# Fitting a minibinder to a DUF4332 domain

A methionine, followed directly by a proline, sat in the middle of the binding site on the target, a DUF4332 domain-containing protein from Clostridia. More nonpolar residues lay around it, along with several charged side chains.

Target sequence: MNYPITAIGILLNKDCILARYMPLIPLKEKLIAGLLHLGCDTKEKCTLLTDEQLLSIGIPNKEVINLFRRFLVMYDVNPQKFKDIDSLSLSVGEAKAYRELYQLPGIKATRAELYYKAGYTNLFEIASATAEEIIEKTSQVIAAESSNNKAPLLKEARTHVAVARAFTSSI

Starting minibinder, 74 residues: GRYFMTKEELRRKVKELASGTYEEYKEKYGEYPAKNLFLLKDYVESEDFDELSQEEVEALADYYSYILRLMENQ

The predicted pose of the binder on its target:
Amino acid sequence: MNYPITAIGILLNKDCILARYMPLIPLKEKLIAGLLHLGCDTKEKCTLLTDEQLLSIGIPNKEVINLFRRFLVMYDVNPQKFKDIDSLSLSVGEAKAYRELYQLPGIKATRAELYYKAGYTNLFEIASATAEEIIEKTSQVIAAESSNNKAPLLKEARTHVAVARAFTSSI
Amino acid sequence: GRYFMTKEELRRKVKELASGTYEEYKEKYGEYPAKNLFLLKDYVESEDFDELSQEEVEALADYYSYILRLMENQ
């Protein structure tokens, strides 16, 4: 899957993105076109781009370059996140679900557990949900367990649905 | 700054800054500064803005300050 280009196309809008990344939104079309021109269709290729290459595709300055690099980290799979799954005492089914859920931005063990208990065991189930449905079901788990956990914010849930749709959409 | 900017204060500052048309700002400051300014203007007028946490409002205040710098660096 062409994650960086797909993520830019889906996530760089005001409905899904955290406020701090808004300077990237006006660059969306330039980023997509520039990354396609440079053949940067994976996160790894995008992280190897030099500052000069990023300026050449239309990113205006170093401050926005740094913001774009943080965006790639924030909204991409990091293999280090999966090492802590092996240290947890999870069933085979839980471990499989956590590996899928960890692909969502900001998901760690606590949020993965919440989503799993709410019935969201894979990215297809997230992609098929609405943000409001996720909030309702996670809130029901929190209430039922008297948990210190918190349901996702509306923008967080919207981002998770959008990312899951990006991962699960047909080629 | 040293105090927490409120949602209403940020909305007011953005609307005052974006008092002209997009085309006027694009001609004067360039496409990128104008797009950022009118993106922020549209956002502070949206229902999503009313739902923001204080931390998110402060991030938008930083974005407002960035837009001011873009407009100053013609």

Every structure and outcome here was computed, with no affinity measurement behind it. Each variant was compared with the reference, the best design up to that point. Target residues are always identified as such; all others belong to the binder.

The starting binder laid Tyr32, Lys35, Leu39 and Tyr43 of its third helix across the target's Met22, Pro23, Pro26 and their neighbours. Its fourth helix contributed Leu60, Tyr63, Tyr66 and Arg69, and the connecting loop supplied Asp48.

## Asp53 and Asp56

Aspartate in place of both Ser53 and Glu56 gave weaker computed binding. Loop position 53 made no lasting contact in either form. In the fourth helix, Glu56 had only grazed the target, whereas Asp56 formed a salt bridge with target Lys155. Glu55 and Ala59 also engaged target Arg20. These gains did not explain the decline, and the starting design remained the reference.

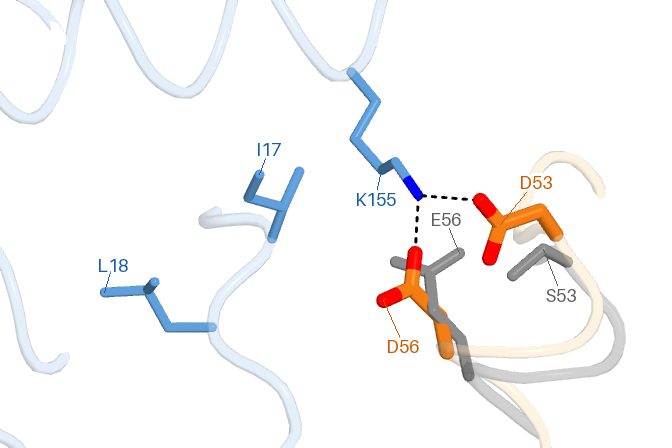
Aspartate in place of Glu56 and Ser53, with target Ile17, Leu18 and Lys155; old side chains are gray, new ones orange and target residues blue. Only one of the repeated predictions is pictured each time, with dashes for its possible hydrogen bonds; the text counts only contacts that most of the models share.

## Asn48 and Lys57

Carrying asparagine in place of Asp48 and lysine in place of Val57, the binder was predicted to be stronger than the reference. Asp48 had paired with target Arg158, but at the price of lying near the negative target Asp15. Neutral Asn48 hydrogen-bonded to both, and to the backbone of target Lys14. Glu47 now bridged to target Arg158, while Glu56 settled against target Leu18 and Ala19.

Position 57 stayed out of contact, so relief of charge repulsion at 48 was the likelier cause, though it was not tested alone. Both mutations were carried forward.

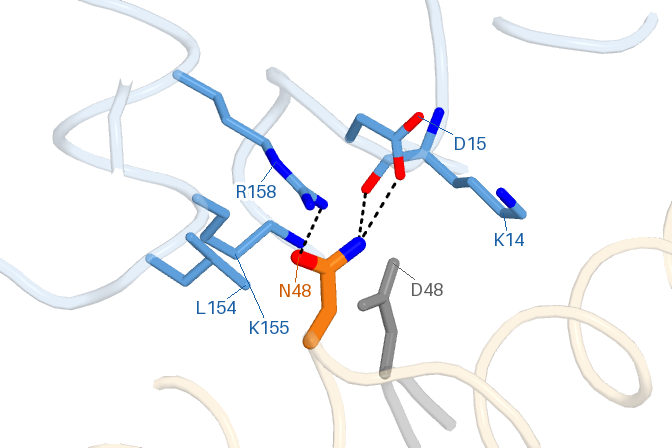
Asparagine in place of Asp48, with target Lys14, Asp15 and Arg158.

## Glu35 and Asp56

The next variant put glutamate in place of Lys35 and aspartate in place of Glu56. The predicted outcome was essentially no change. Position 35, in the third helix, rested on target Pro26 with either charge. The shorter Asp56 kept the salt bridge to target Lys155 and the hydrogen bond to target Ala19's backbone, shifting its packing from target Leu18 to Ala19. Neither mutation was retained.

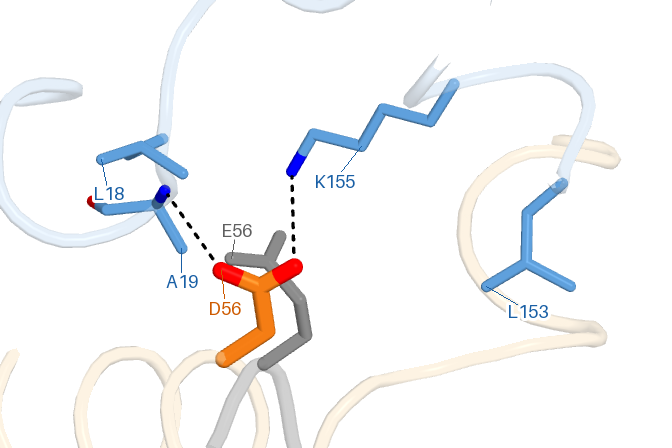
Aspartate in place of Glu56, with target Leu18, Ala19 and Lys155.

## Tyr36, Val48 and His55

Tyrosine in place of Asn36, valine in place of Asn48 and histidine in place of Glu55 together counted as a heavy loss for predicted binding. No reliable binding arrangement emerged, so explanations were tentative. Asn36 had lightly touched target Met22, Pro23 and Pro26, where a large ring might not fit. Valine could not reproduce Asn48's side-chain hydrogen bonds, and histidine removed the acid that had paired with target Arg20.

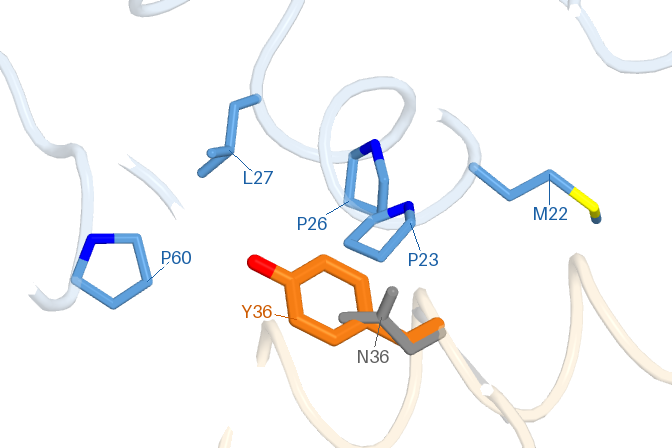
Tyrosine in place of Asn36, with the variant laid onto the earlier design's pose beside target Met22, Pro23 and Pro26.

## Phe40 and Asp53

For phenylalanine in place of Leu40 and aspartate in place of Ser53, the computed verdict was roughly unchanged binding. Before and after, position 40 in the third helix only brushed target Met22, and position 53 only brushed target Leu153. Such marginal contacts apparently gave the added bulk and charge little to act on. The reference stood.

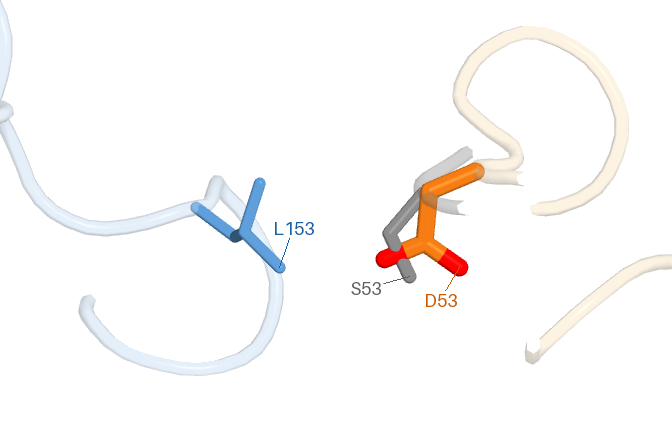
Aspartate in place of Ser53, with target Leu153.

## Glu35, Asp53 and Asp56

When glutamate in place of Lys35 was introduced with aspartate in place of both Ser53 and Glu56, the modelled complex was tighter. Glu35 still lay on target Pro26, Asp56 engaged target Ala19 and Lys155, and position 53 lost its faint contact with target Leu153.

The contacts offered no clear reason for the gain. Each mutation had already appeared in a variant that did not improve, which suggested that their value depended on the surrounding sequence. All three entered the new reference.

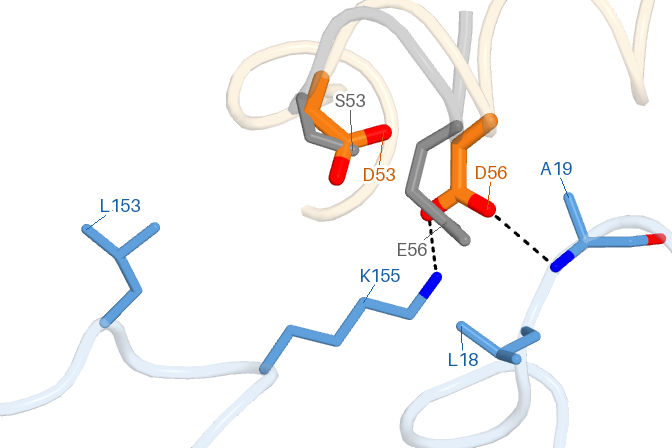
Aspartate in place of Glu56 and Ser53, with target Leu18, Ala19, Leu153 and Lys155.

## Leu32, Thr35 and Asp51

Leucine in place of Tyr32, threonine in place of Glu35 and aspartate in place of Glu51 gave weaker computed binding. Tyr32 had covered target Pro26, Leu27 and Pro60 and hydrogen-bonded to the backbone of target Pro23. Leucine, smaller and without a hydroxyl, reached only target Pro60. Thr35 preserved its predecessor's contact, and Asp51 in the loop leaned on target Leu153.

Losing the tyrosine was a plausible cause, although Tyr43 and Asn48 also lost hydrogen bonds.

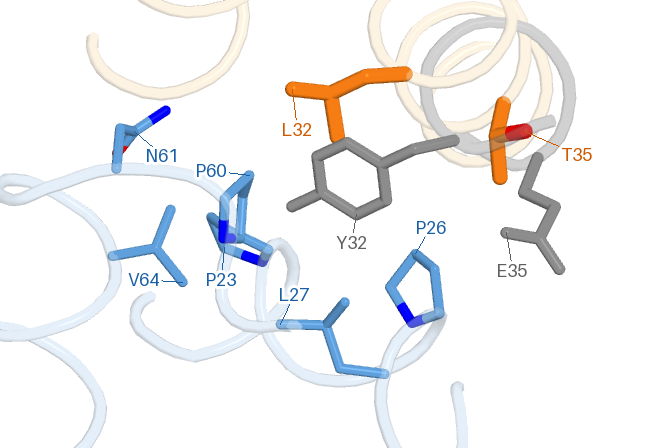
Leucine in place of Tyr32 and threonine in place of Glu35, with target Pro23, Pro26, Leu27 and Pro60.

## Gln36 and Asp48

With glutamine in place of Asn36 and aspartate in place of Asn48, the binder was predicted to be far weaker than the reference. It could not be placed on the target with confidence. Asp48 presumably restored the repulsion with target Asp15, but the starting design had accommodated that. Suspicion therefore also fell on position 36, where even one extra methylene might have been disruptive.

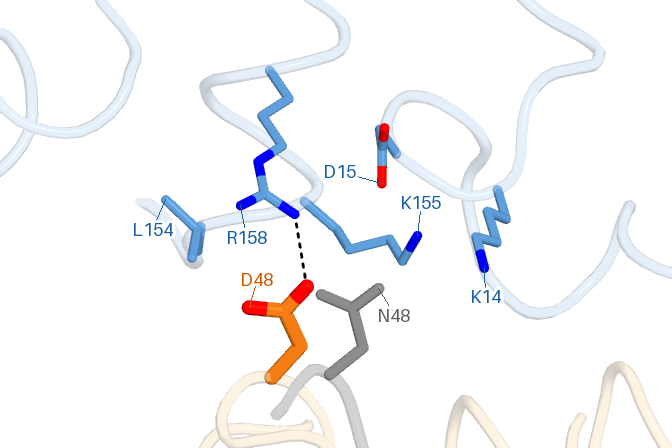
Aspartate in place of Asn48, with target Lys14, Asp15 and Arg158.

## Ser48, Asn55 and Asp59

This variant had serine in place of Asn48, asparagine in place of Glu55 and aspartate in place of Ala59. The predicted outcome was a decline. Serine still hydrogen-bonded to target Asp15 but no longer to target Lys14 or Arg158, probably because it was shorter and lacked the amide. Along the fourth helix, the salt bridge to target Arg20 passed from position 55 to Asp59, an exchange that apparently did not make up for the losses.

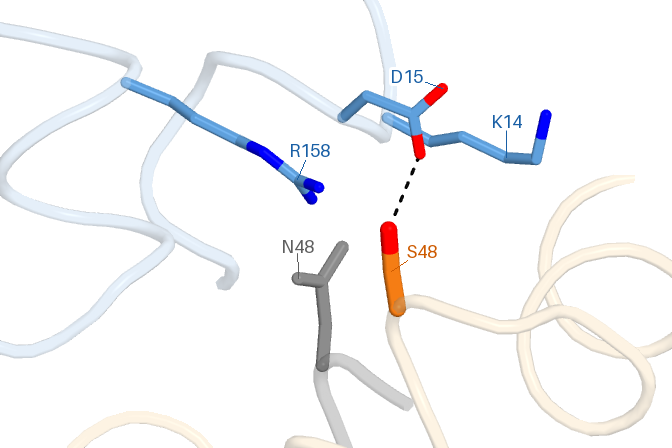
Serine in place of Asn48, with target Lys14, Asp15 and Arg158.

## Asp36, His55 and Leu59

Aspartate in place of Asn36, histidine in place of Glu55 and leucine in place of Ala59 amounted to a major setback for predicted binding. The model gave no trustworthy complex. Aspartate resembles asparagine in size but would have brought a charge beside the target's nonpolar Met22 and prolines. His55 gave up the acid facing target Arg20, and Leu59 may have crowded target Ala19. These effects could not be separated.

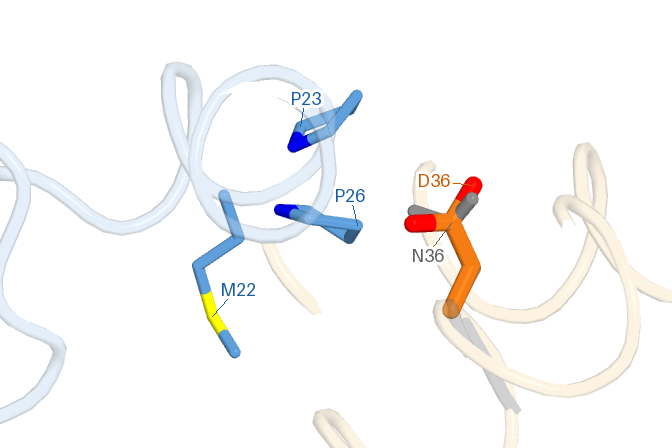
Aspartate in place of Asn36, with the variant laid onto the earlier design's pose beside target Met22, Pro23 and Pro26.

## Leu66 and Lys69

The computed verdict on leucine in place of Tyr66 and lysine in place of Arg69 was binding much as before. Both lay late in the fourth helix. Leucine kept the packing against target Pro23 and Glu63 and added target Val64, while lysine preserved the salt bridge to target Glu63. Tyr43 and Asn48 lost some contacts but gained target Ile17. This end of the interface seemed to accept substitutes of similar chemistry, though neither was kept.

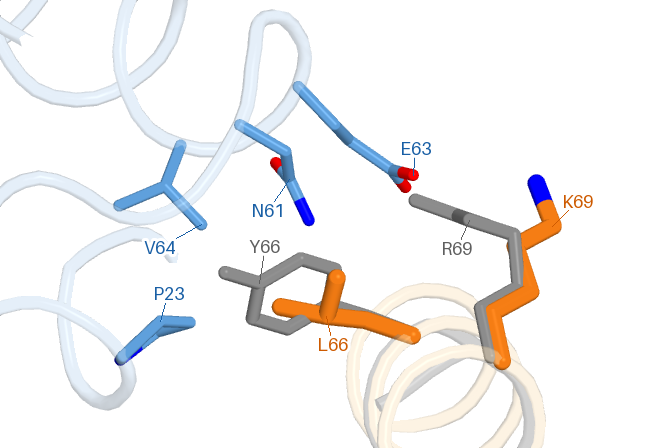
Leucine in place of Tyr66 and lysine in place of Arg69, with the old binder laid onto the new pose beside target Pro23, Glu63 and Val64.

## Ala36 and Phe40

When alanine in place of Asn36 and phenylalanine in place of Leu40 were introduced, the modelled complex was much weaker. Ala36 kept only a faint contact with target Pro26, and Phe40 now pressed against target Met22. Farther away, Asn48 lost its hydrogen bonds to target Asp15 and Arg158.

Phe40 had been tolerated in an earlier background, making Ala36 the likelier culprit. Since a smaller residue had also fared badly here, crowding alone could not explain position 36. The asparagine may have helped set the local structure.

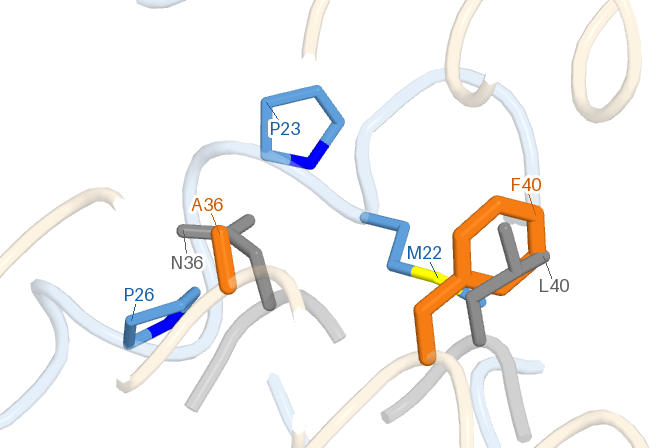
Alanine in place of Asn36 and phenylalanine in place of Leu40, with target Met22, Pro23 and Pro26.

## Lys43, Arg51 and Phe63

Lysine in place of Tyr43, arginine in place of Glu51 and phenylalanine in place of Tyr63 gave far weaker computed binding. Tyr43 had lain against target Lys14 and Met22 and hydrogen-bonded to target Lys155; lysine retained only the methionine contact. Arg51 did not engage the target, while Phe63 kept its packing against target Met22 and Pro23. Leu39 and Asn48 also lost contacts. Adding positive charges near the target's lysines was probably unfavorable.

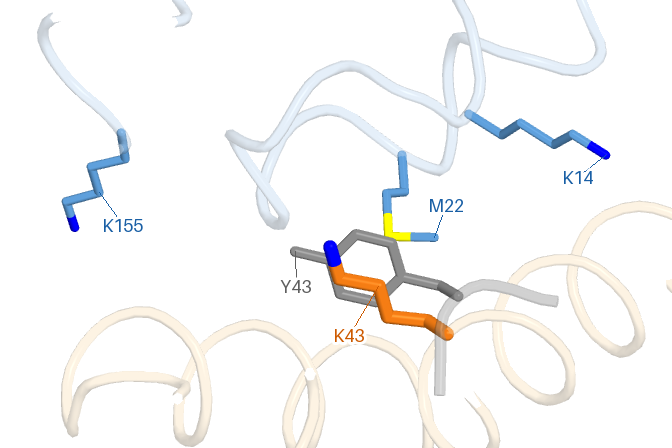
Lysine in place of Tyr43, with target Lys14, Met22 and Lys155.

## Phe32, Ala43 and Glu69

Carrying phenylalanine in place of Tyr32, alanine in place of Tyr43 and glutamate in place of Arg69, the binder was expected to be much weaker than the reference. Phe32, lacking the hydroxyl, lost the hydrogen bond to target Pro23's backbone and also left target Pro60. Ala43 reached only target Met22, and the charge reversal at 69 broke the bridge to target Glu63. New salt bridges from Asp42 and Asp53 to target lysines apparently could not offset such widespread damage.

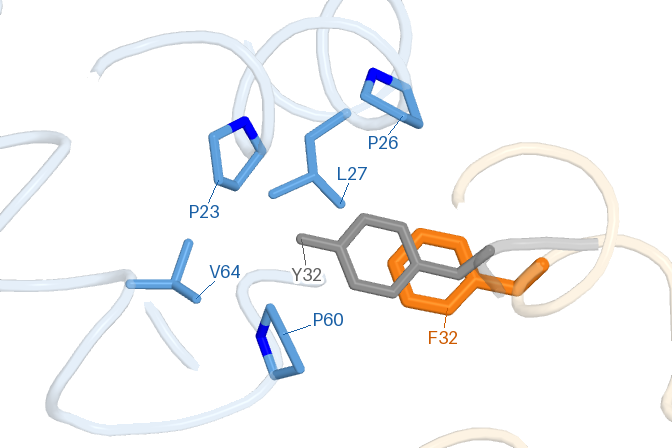
Phenylalanine in place of Tyr32, with target Pro23, Pro26, Leu27 and Pro60.

## Arg55, Lys59 and Phe60

The fourth helix received arginine in place of Glu55, lysine in place of Ala59 and phenylalanine in place of Leu60. The predicted outcome was a steep decline. The salt bridge to target Arg20 vanished, and Lys59 set a positive charge beside that same arginine. Phe60 added contact with target Met22, but Asp56 lost its hold on target Ala19. Repulsion and extra bulk may together have unseated the helix.

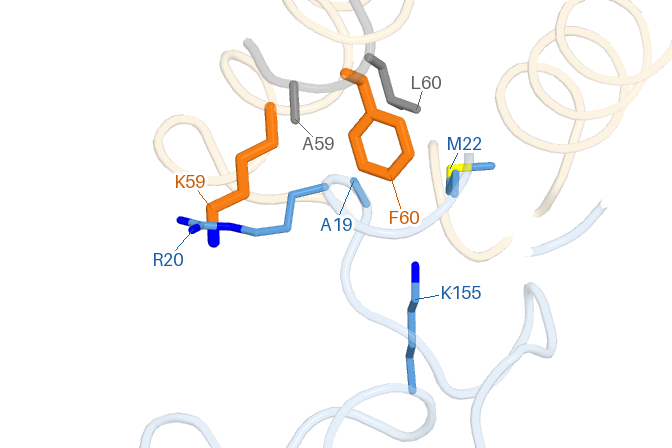
Lysine in place of Ala59 and phenylalanine in place of Leu60, with target Ala19, Arg20 and Met22.

## Met1, Lys35 and Phe63

Methionine in place of Gly1, lysine in place of Glu35 and phenylalanine in place of Tyr63 came out far behind in predicted binding. The first residue remained off the interface, and the other two kept their packing partners. Elsewhere, Tyr43 and Asp56 lost hydrogen bonds. The local contacts did not explain so large a drop, although Phe63 had now appeared in two poor variants, hinting that the tyrosine hydroxyl mattered.

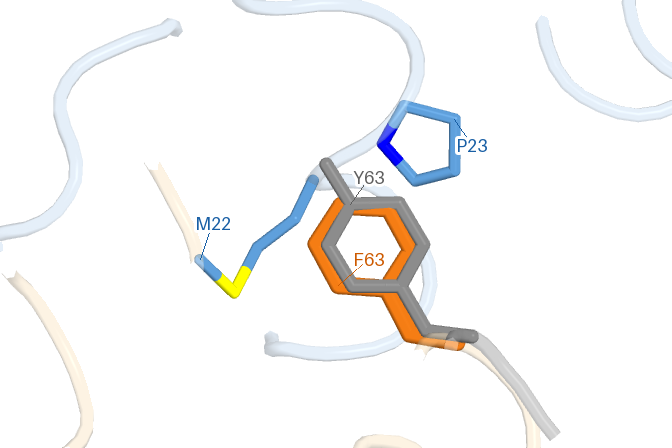
Phenylalanine in place of Tyr63, with target Met22 and Pro23.

## Met47 and Arg51

For methionine in place of Glu47 and arginine in place of Glu51, the computed verdict was sharply reduced binding. Met47 could not maintain the salt bridge to target Arg158. Arg51 lay against target Leu153, but Tyr43 and Asp56 again lost hydrogen bonds. Removing two acids and adding a base probably left the loop poorly matched to the positive region around target Lys155 and Arg158.

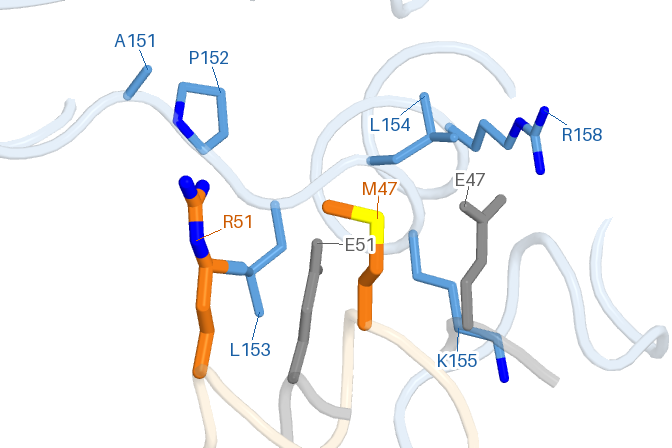
Arginine in place of Glu51 and methionine in place of Glu47, with target Leu153, Lys155 and Arg158.

## Leu35, Ser36 and Lys39

When leucine in place of Glu35, serine in place of Asn36 and lysine in place of Leu39 were introduced, the modelled complex was far weaker. Leu35 still met target Pro26, which Ser36 only skimmed. Leu39 had spanned target Lys14, Met22, Ile25 and Pro26, whereas lysine touched only target Ile25. Tyr43, Asn48 and Asp56 all lost hydrogen bonds. A charge on this largely nonpolar patch was a likely liability, though the loss of Asn36 may have contributed.

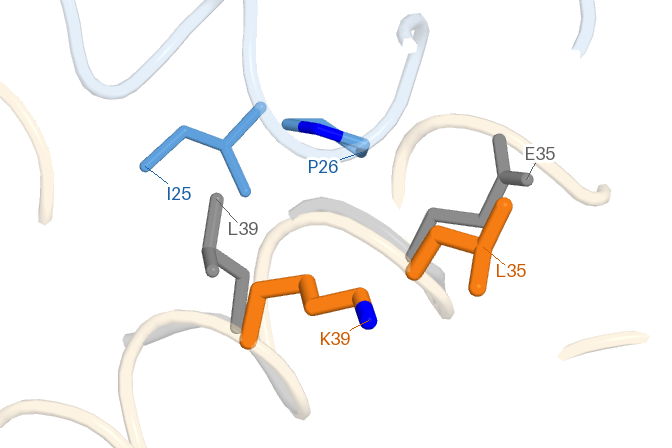
Lysine in place of Leu39 and leucine in place of Glu35, with the old binder laid onto the new pose beside target Ile25 and Pro26.

## The final design and what the target favored

The best design overall carried Glu35, Asn48, Asp53, Asp56 and Lys57. It was predicted to bind far better than the starting design, and its interface was modelled with confidence.

Final sequence: GRYFMTKEELRRKVKELASGTYEEYKEKYGEYPAENLFLLKDYVESENFDELDQEDKEALADYYSYILRLMENQ

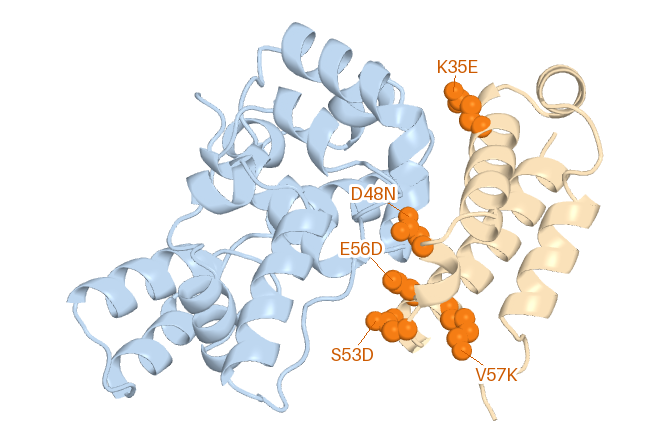
The final complex, with the target pale blue, the binder pale orange and the side chains that differ from the start as orange spheres.

Because mutations came in groups, the preferences of single positions remained inferences. The predictions favored a nonpolar centre, with Leu39, Leu60 and Tyr63 covering the target's stretch from Ala19 to Pro26. They favored tyrosines at 32 and 43, where a ring could pack while the residue also hydrogen-bonded. Asn36 made little contact, yet every variant replacing it fared much worse.

Around that centre, the predictions favored acids at 47, 55 and 56, facing target Arg158, Arg20 and Lys155 respectively, and a small residue at 59. Position 48 suited a neutral amide able to bond with both target Asp15 and Arg158. Position 69 suited either arginine or lysine opposite target Glu63, and 66 accepted tyrosine or leucine. Glu35 and Asp53 belonged to the favored combination without a clear role of their own.

The changes to avoid, on these predictions, were a charge at 39, replacement of Asn36 or the tyrosines at 32, 43 and 63, an acid at 48 or 69, and positive side chains at 51, 55 or 59, near the target's own lysines and arginines.